The starting design is an antibody Fv set against the helices of a helix-turn-helix transcriptional regulator from Eggerthellaceae. Its VH loops cover a largely hydrophobic patch, while acidic VL side chains face a cluster of positive charges. All structures and outcomes here are computed, not measured.

Target: MNGDFKIGLGTAIRMRRAKANLKKEQFALMVGINRLTLRKIESGTANPQLDVLLKIANGLDVPISTLFFEGEALAREFAEKRPFA

Starting design: VH: EVQLVESGGGLVQPGGSLRLSCAASGFDIRYARIDWVRQAPGKGLEWVADVLEVSELVIYNQRFKGRFTLSVDRSKNTLYLQMNSLRAEDTAVYYCARADVASFAFDYWGQGTLVTVSS VL: DIQMTQSPSSLSASVGDRVTITCKASQDVEDDLAWYQQKPGKAPKLLIYSASSLQTGVPSRFSGSGSGTDFTLTISSLQPEDFATYYCQQTLDFPYTFGQGTKVEIK

Computed backbone of the complex, before any changes:
Amino acid sequence: MNGDFKIGLGTAIRMRRAKANLKKEQFALMVGINRLTLRKIESGTANPQLDVLLKIANGLDVPISTLFFEGEALAREFAEKRPFA
Amino acid sequence: EVQLVESGGGLVQPGGSLRLSCAASGFDIRYARIDWVRQAPGKGLEWVADVLEVSELVIYNQRFKGRFTLSVDRSKNTLYLQMNSLRAEDTAVYYCARADVASFAFDYWGQGTLVTVSS
Amino acid sequence: DIQMTQSPSSLSASVGDRVTITCKASQDVEDDLAWYQQKPGKAPKLLIYSASSLQTGVPSRFSGSGSGTDFTLTISSLQPEDFATYYCQQTLDFPYTFGQGTKVEIK
């Protein structure tokens, strides 16, 4: 459940960064986090603090609630691919 | 089961227009990433565009410079590729494919639809 | 744009051979690299994602390795159904780009 959300949230961030034509290095510098941290967030393997997510949302010029909504929506599709169901 | 079915290909003259359809079944297109990828006869694969409908995000390969437009009809669970100002070099099989949420790789592909641009 | 270059462009091999195909990216793509198999008249089929992860339903004779700029697809013991064209694809940045393909032919 939490892992699925982190993957969905990371994908939403990665898609919006890509739409803005920002490379990982550029975006990490812009929002004040290191590139490895951004990589882990986008892959869903980090547990970032809220302040980091707020920096990301500001850098993408979207409300954090938009990223969370998209993260939840994408997490639902990822969970439906699991063989458990 | 997940299925993607392309349609709408055919013969069109240079400068013409064509709309391709990608009908999805087995999943809700709103919460998926769906891409168009094309392959000219005897050639390799070329990425065309990506849509994440829930976010209203559409990303185009700039090579096509606004000639191609994606749209989604949620009620029909169908993705469309509108192609305008077609050129001979646009002749290809056009595939729609679903991108995996985590890896971004294309784990499901349709059978493709052939577009031929010729006088 | 990130260019993906495959080697070789084609090869001839016999059933049972070990086959190795390489893919080189023009810049660091981390492990965001996929491999596809395509047979004539068919859509591509995903084999490997994230450089080394085997897609569900793909035989274990297929493996992927590498990271950064240099990647390898290996078929440990070639089977008759493996004669096809193979493509790598980077999934790090848009536009997604594919290698030019490697055709594996029967000897």
């Amino acid at each position: 459940m939490n892992g699925d959300f982190k993957i969905g949230l990371g994908t939403a961030i990665r898609m919006r960064r890509a739409k803005a034509n920002l490379k990982k290095e550029q975006f990490a510098l812009m929002v004040g986090i290191n590139r490895l941290t951004l990589r882990k967030i986008e892959s869903g393997t980090a547990n970032p603090q809220l302040d980091v997510l707020l920096k990301i949302a500001n850098g993408l010029d979207v409300p954090i609630s938009t990223l969370f909504f998209e993260g939840e929506a994408l997490a639902r599709e990822f969970a439906e691919k699991r063989p458990f169901a | 089961e997940v299925q993607l079915v392309e349609s709408g290909g055919g013969l069109v003259q240079p400068g013409g227009s064509l709309r391709l359809s990608c009908a999805a079944s087995g999943f809700d297109i709103r919460y998926a990433r769906i891409d168009w990828v094309r392959q000219a006869p005897g050639k390799g694969l070329e990425w065309v565009a990506d849509v994440l409908e829930v976010s209203e995000l559409v990303i185009y390969n700039q090579r096509f410079k606004g000639r191609f437009t994606l749209s989604v009809d949620r009620s029909k669970n169908t993705l469309y590729l509108q192609m305008n100002s077609l050129r001979a070099e646009d002749t290809a099989v056009y595939y729609c494919a679903r991108a995996d949420v985590a890896s971004f790789a294309f784990d499901y592909w349709g059978q493709g639809t052939l577009v031929t641009v010729s006088s | 744009d990130i260019q993906m270059t495959q080697s070789p462009s084609s090869l001839s091999a016999s059933v049972g051979d070990r086959v190795t195909i390489t893919c080189k990216a023009s810049q660091d793509v981390e492990d965001d690299l996929a491999w596809y198999q395509q047979k004539p008249g068919k859509a591509p089929k995903l084999l490997i994602y994230s450089a080394s992860s085997l897609q569900t339903g793909v035989p274990s004779r297929f493996s992927g390795s590498g990271s950064g700029t240099d990647f390898t697809l290996t078929i440990s013991s070639l089977q008759p159904e493996d004669f096809a064209t193979y493509y790598c694809q980077q999934t790090l940045d848009f536009p997604y780009t594919f290698g030019q393909g490697t055709k594996v032919e029967i000897k």

Numbering runs sequentially along each chain, rather than by an antibody scheme. Binder residues are marked VH or VL, and unmarked residues belong to the target. The hydrophobic patch includes Met15, Leu74 and Phe78, and the positive cluster includes Arg14, Lys24, Arg35 and Arg39. A script picks the replacements, and each variant is built on the working design, the best so far.

## Variant 1

Together, VH Tyr31→Phe, VH Leu52→Asn and VH Val58→Ala are expected to weaken the complex greatly. In CDR-H2, VH Leu52 rests on Met15 and Leu74, whereas the polar asparagine only grazes Leu74. VH Phe31 shifts from Ala73 toward Arg76, and VH Ala58 loses a backbone hydrogen bond to Lys19. Lost hydrophobic cover is a plausible cause, though no replacement is isolated.

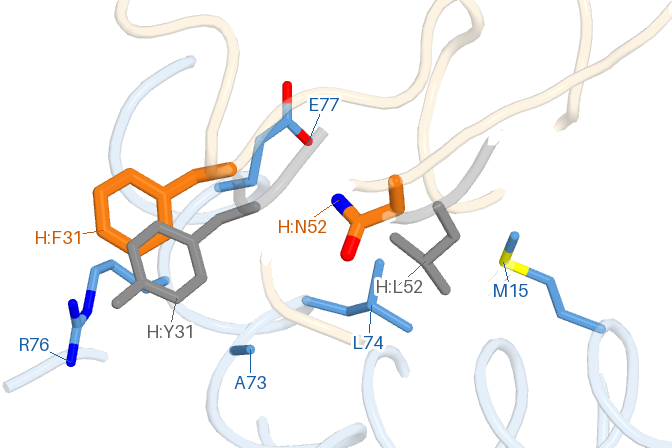
VH Tyr31→Phe and VH Leu52→Asn near Met15, Ala73, Leu74, Arg76 and Glu77, with old side chains gray, new ones orange and target residues blue. The close-ups each come from a single predicted structure, whose polar contacts are dashed; the text follows the consensus of the predictions, so the two can differ.

## Variant 2

Carrying VH Leu57→Val, VL Thr91→Val and VL Leu92→Asn, the modelled complex appears more stable. The shorter VH Val57 keeps Met15 and Lys19 but lets go of Arg16. In CDR-L3, VL Val91 retains the backbone hydrogen bond to Arg14, and VL Asn92 stays peripheral. Elsewhere, VL Asp32 gains a salt bridge to Lys24. The contacts single out no cause, and all three replacements enter the working design.

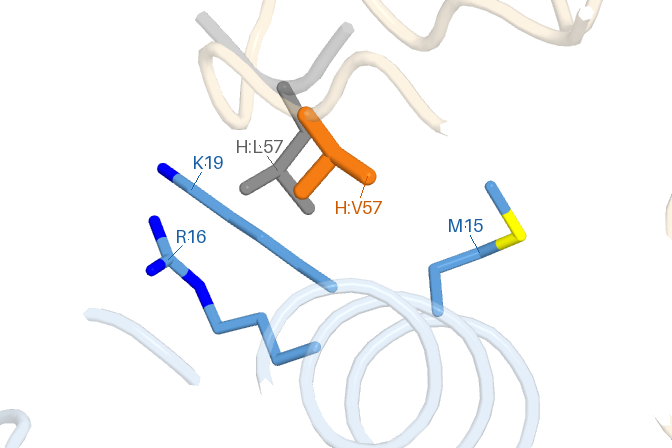
VH Leu57→Val beside Met15, Arg16 and Lys19.

## Variant 3

In silico, VH Tyr31→Asp should lower affinity. This CDR-H1 tyrosine lies against Ala73 and Glu77. Aspartate keeps Ala73 and forms a salt bridge with Arg76, but gives up Glu77. The ring's broad contact seems worth more than the new charge pair, which also puts an acid near Glu77.

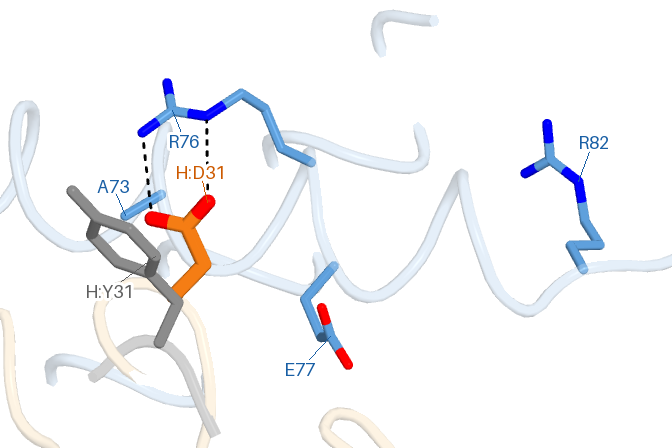
VH Tyr31→Asp with Ala73, Arg76, Glu77 and Arg82.

## Variant 4

Next come VH Arg33→Phe and VH Val101→Ile, and predicted binding is diminished. Both extend their contacts, VH Phe33 to Thr11 and VH Ile101 to Leu74. However, VH Phe104 loses Thr11 and Met15, and VL Asp32 loses its salt bridge to Arg14. The added bulk may displace useful neighbors.

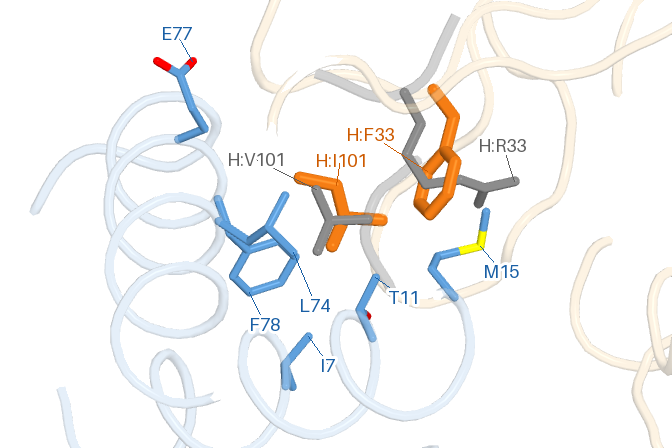
VH Arg33→Phe and VH Val101→Ile among Ile7, Thr11, Met15, Leu74, Glu77 and Phe78.

## Variant 5

Under VH Val101→Leu and VL Phe94→His, the interface is predicted to become stronger. In CDR-H3, leucine keeps the backbone hydrogen bond to Thr11 and the contact with Phe78, while its side chain moves from Thr11 to Leu74. VL His94 still touches Ala18 and adds a hydrogen bond to its backbone, which phenylalanine cannot offer. Either could help, and both are carried forward.

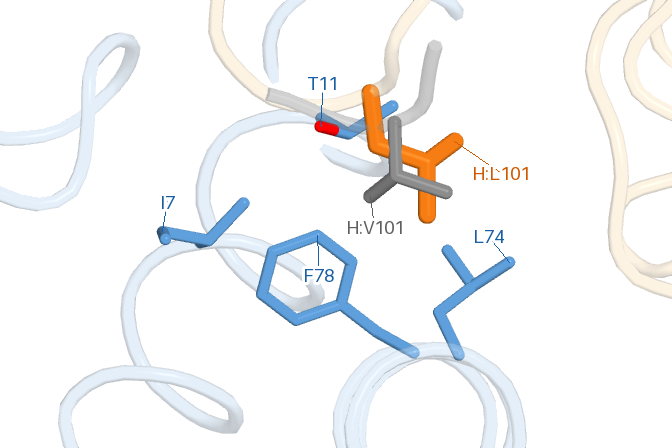
VH Val101→Leu with Ile7, Thr11, Leu74 and Phe78.

## Variant 6

Against the working design, VH Leu101→Phe, VH Phe104→Arg and VL Asp32→Glu are predicted to make a much poorer binder. VH Arg104 abandons Met15 and brings a positive charge close to Arg14, a likely repulsion. VH Phe101 loses the backbone hydrogen bond to Thr11, and VL Glu32 lacks the salt bridge to Arg39.

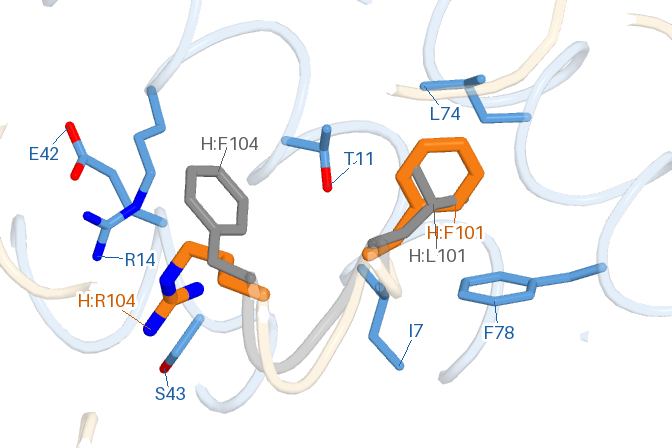
VH Leu101→Phe and VH Phe104→Arg near Ile7, Thr11, Arg14, Leu74 and Phe78.

## Variant 7

VH Leu52→Gln with VH Ser55→Phe is expected to weaken the complex severely. Beforehand, VH Leu52 covers Met15 and Leu74, while VH Ser55 hydrogen-bonds to Glu70 and, through the backbone, to Arg16. The variant cannot be placed reliably, so its contacts are unknown. A polar group on the hydrophobic patch or a ring in the serine's space could be responsible.

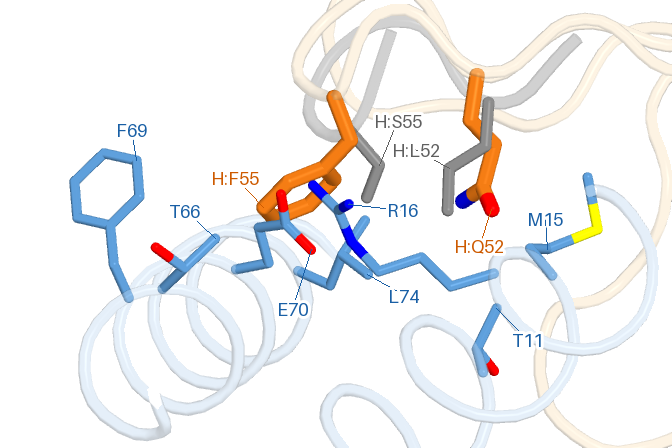
VH Leu52→Gln and VH Ser55→Phe, laid onto the working design's pose, near Met15, Arg16, Glu70 and Leu74.

## Variant 8

With VH Asp28→Gly, VH Asp50→Glu and VL Asp31→Glu, the modelled complex appears less stable. VH Gly28 drops faint contacts with Glu77 and Lys81, and VH Glu50 still touches Met15. VL Glu31 keeps its charge but loses the salt bridge to Arg39. VH Phe104 also leaves Met15, so the cost is hard to assign.

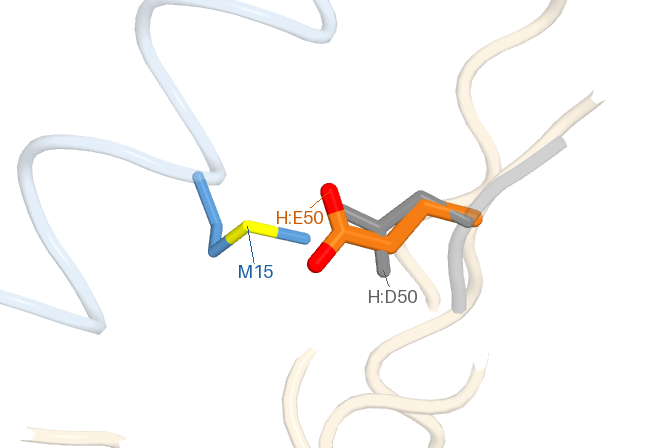
VH Asp50→Glu beside Met15.

## Variant 9

In silico, VH Gly26→Ala and VH Ser55→Ala should leave affinity about the same. VH Ala26 loses a backbone hydrogen bond to Lys81. VH Ala55 keeps the one to Arg16 and rests against Glu70 without bonding to it. The serine hydroxyl therefore looks dispensable when the side chain stays small. The working design stays as it is.

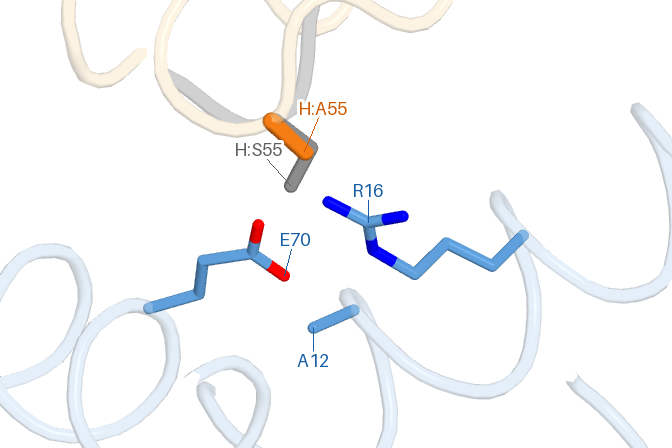
VH Ser55→Ala with Ala12, Arg16 and Glu70.

## Variant 10

Here the replacements are VH Ser55→Gly and VL Glu30→Ala, and predicted binding falls sharply. In CDR-L1, VL Glu30 forms salt bridges with Lys24, Arg35 and Arg39, while alanine merely touches Arg39. VH Gly55 loses its hydrogen bonds to Arg16 and Glu70. Removing so well placed an acid is probably costly, but the flexible glycine may share the blame.

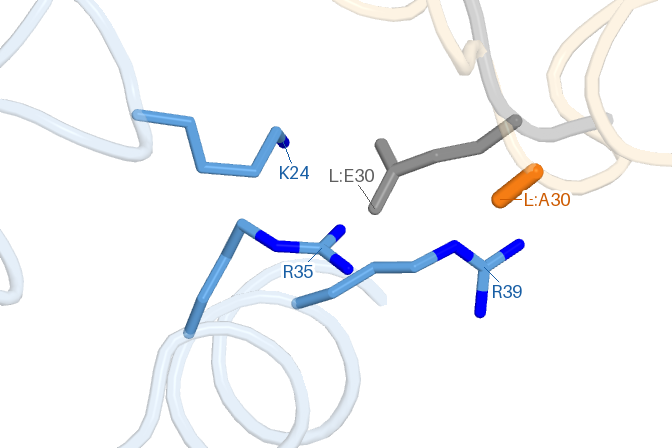
VL Glu30→Ala facing Lys24, Arg35 and Arg39.

## Variant 11

Under VH Asp50→Glu and VL Asp32→Ala, the modelled interface becomes neither stronger nor weaker. VH Glu50 stays on Met15, but VL Ala32 gives up salt bridges to Arg14, Lys24 and Arg39. The contacts do not explain this tolerance, though neighboring acids may balance the cluster well enough. Neither replacement is kept.

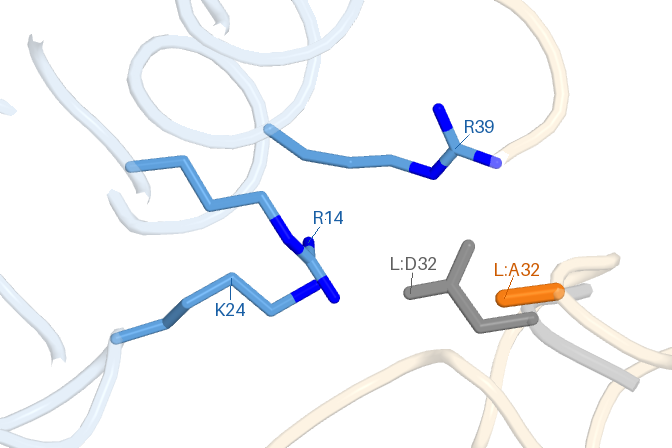
VL Asp32→Ala facing Arg14, Lys24 and Arg39.

## Variant 12

VH Leu52→Val, VH Ala102→Gly and VL Asp28→Ser are predicted to give a poorer binder. VH Val52 holds Met15 but falls short of Leu74, and VH Gly102 loses most of its contact with Ile7. VL Ser28 drops a marginal contact with Arg35. Trimming the VH side chains probably leaves the hydrophobic surface less well filled.

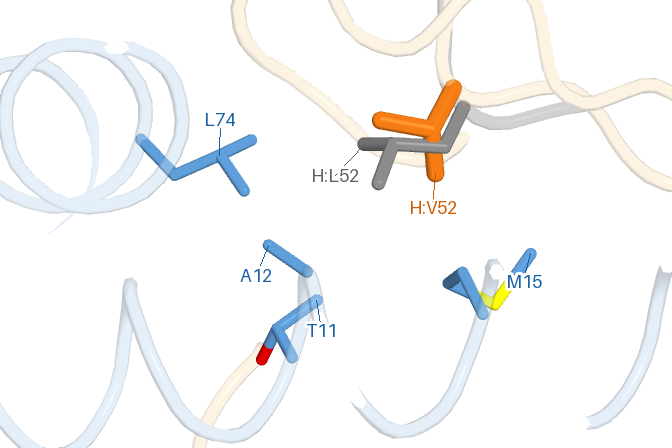
VH Leu52→Val with Thr11, Ala12, Met15 and Leu74.

## Variant 13

VH Ser55→Glu and VL Asp32→Glu are expected to weaken the complex greatly. VH Glu55 hydrogen-bonds to the backbone of Ala12, but loses the bond to Arg16 and sets its negative charge beside Glu70. Since VL Glu32 preserves the aspartate's salt bridges, the VH replacement is the likelier cause.

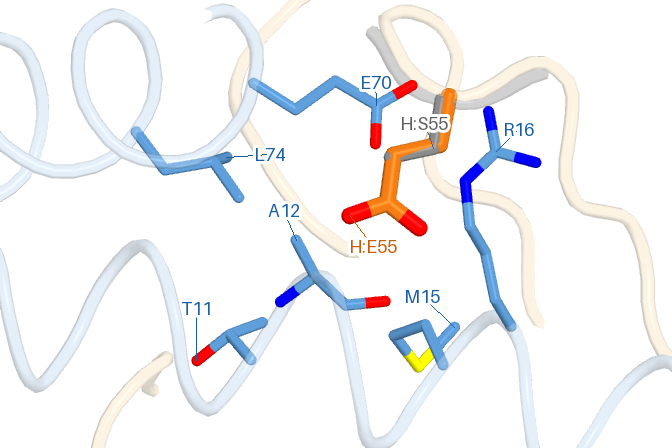
VH Ser55→Glu near Ala12, Met15, Arg16 and Glu70.

## Variant 14

Carrying VH Arg33→Val alone, the modelled complex appears more stable. Both side chains touch Met15, but valine does so without bringing positive charge to an already basic surface. Its compactness may also let CDR-H2 settle, where the earlier phenylalanine may have been too bulky. VH Val54 gains Glu70, VH Val57 gains Arg16, and VH Glu56 makes a backbone hydrogen bond to Lys19. The replacement is kept, although VL Asp32 loses its salt bridge to Arg14.

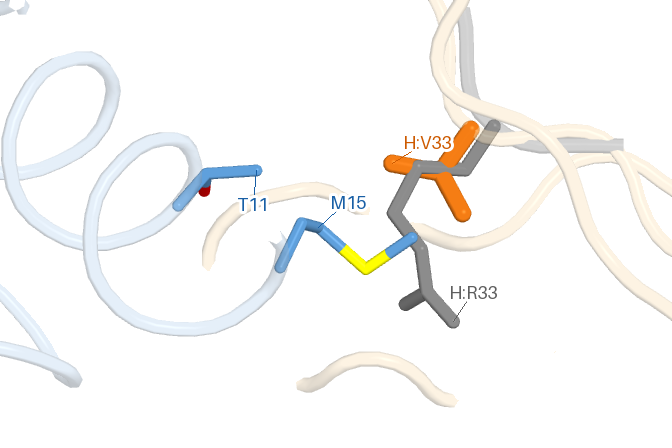
VH Arg33→Val beside Thr11 and Met15.

## Variant 15

In silico, VH Val51→Ile, VH Glu56→Arg and VL Asp31→Glu should make little difference to affinity. VH Ile51, like the valine, only brushes Met15. VH Arg56 loses the backbone hydrogen bond to Lys19, and VL Glu31 again loses the salt bridge to Arg39. Neither interaction seems essential, and the working design is unchanged.

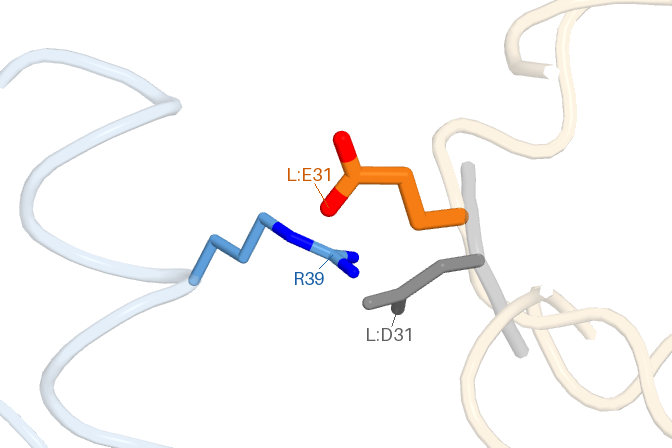
VL Asp31→Glu beside Arg39.

## Variant 16

Now VH Ser55→Arg, VH Arg98→His and VL Val91→Pro are examined, and predicted binding is greatly diminished. VH Arg55 forms a salt bridge with Glu70, but trades its hydrogen bond to Arg16 for a like-charge encounter. VH His98 loses only a faint contact with Lys81, and VL Pro91 keeps the backbone bond to Arg14. A site flanked by opposite charges may suit neither a long acid nor a long base.

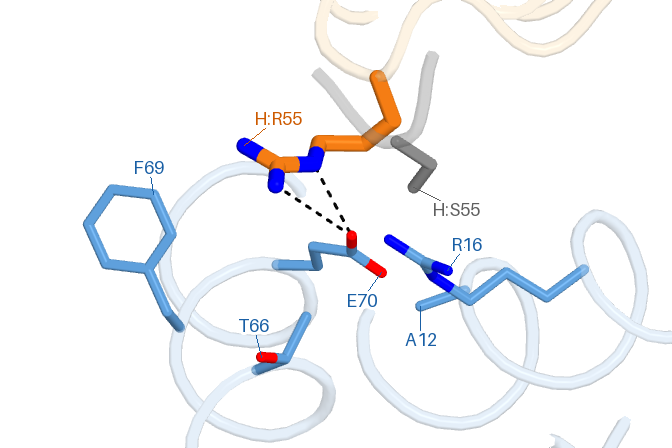
VH Ser55→Arg near Ala12, Arg16, Phe69 and Glu70.

## Variant 17

Under VH Tyr31→Gln and VH Ser55→Leu, the interface is predicted to become much weaker. VH Gln31 loses Glu77 and scarcely reaches Ala73. VH Leu55 presses against Ala12 and Glu70 but forfeits the serine's hydrogen bonds, and VH Leu101 slips off Leu74. Both replacements may contribute, and the result suggests that even uncharged bulk fits poorly at VH 55.

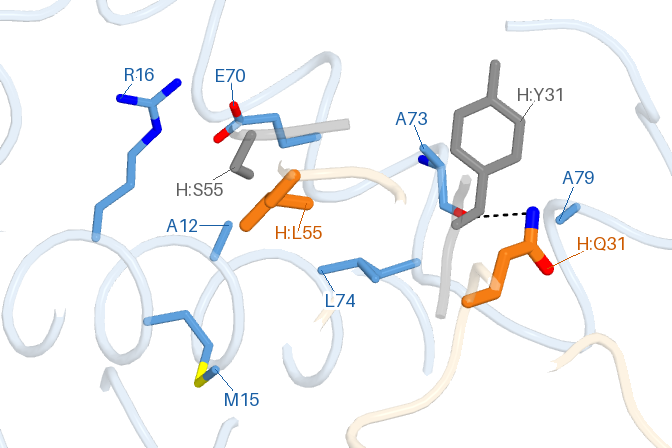
VH Tyr31→Gln and VH Ser55→Leu near Ala12, Arg16, Glu70, Ala73 and Leu74.

## What the predictions favor

The best design is variant 14, which combines VH Arg33→Val, VH Leu57→Val, VH Val101→Leu, VL Thr91→Val, VL Leu92→Asn and VL Phe94→His. It is predicted to bind far better than the start, and its interface is modelled with confidence.

Final design: VH: EVQLVESGGGLVQPGGSLRLSCAASGFDIRYAVIDWVRQAPGKGLEWVADVLEVSEVVIYNQRFKGRFTLSVDRSKNTLYLQMNSLRAEDTAVYYCARADLASFAFDYWGQGTLVTVSS VL: DIQMTQSPSSLSASVGDRVTITCKASQDVEDDLAWYQQKPGKAPKLLIYSASSLQTGVPSRFSGSGSGTDFTLTISSLQPEDFATYYCQQVNDHPYTFGQGTKVEIK

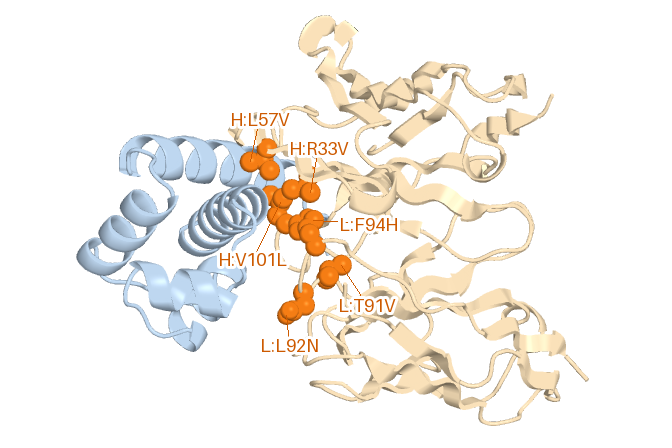
The final complex, with the target pale blue, the binder pale orange and side chains that differ from the start as orange spheres.

The predictions favor moderately sized hydrophobic side chains over Met15, Leu74 and Phe78: valine at VH 33 and VH 57, and leucine at VH 52 and VH 101. They also favor keeping VH Tyr31 against Ala73 and Glu77, and VH Phe104 against Thr11 and Arg14. Only the preferences at VH 31 and VH 33 are supported by single replacements, so the rest are less certain.

Between Arg16 and Glu70, VH 55 appears to need serine or alanine, which preserve the backbone hydrogen bond to Arg16. The basic cluster favors an acid at VL 30, while those at VL 31 and VL 32 seem more expendable.

The things to avoid are polar or shortened side chains at VH 52, glycine or bulk at VH 55, and positive charge beside Arg14. On this target, a new salt bridge is not expected to make up for a poorer fit.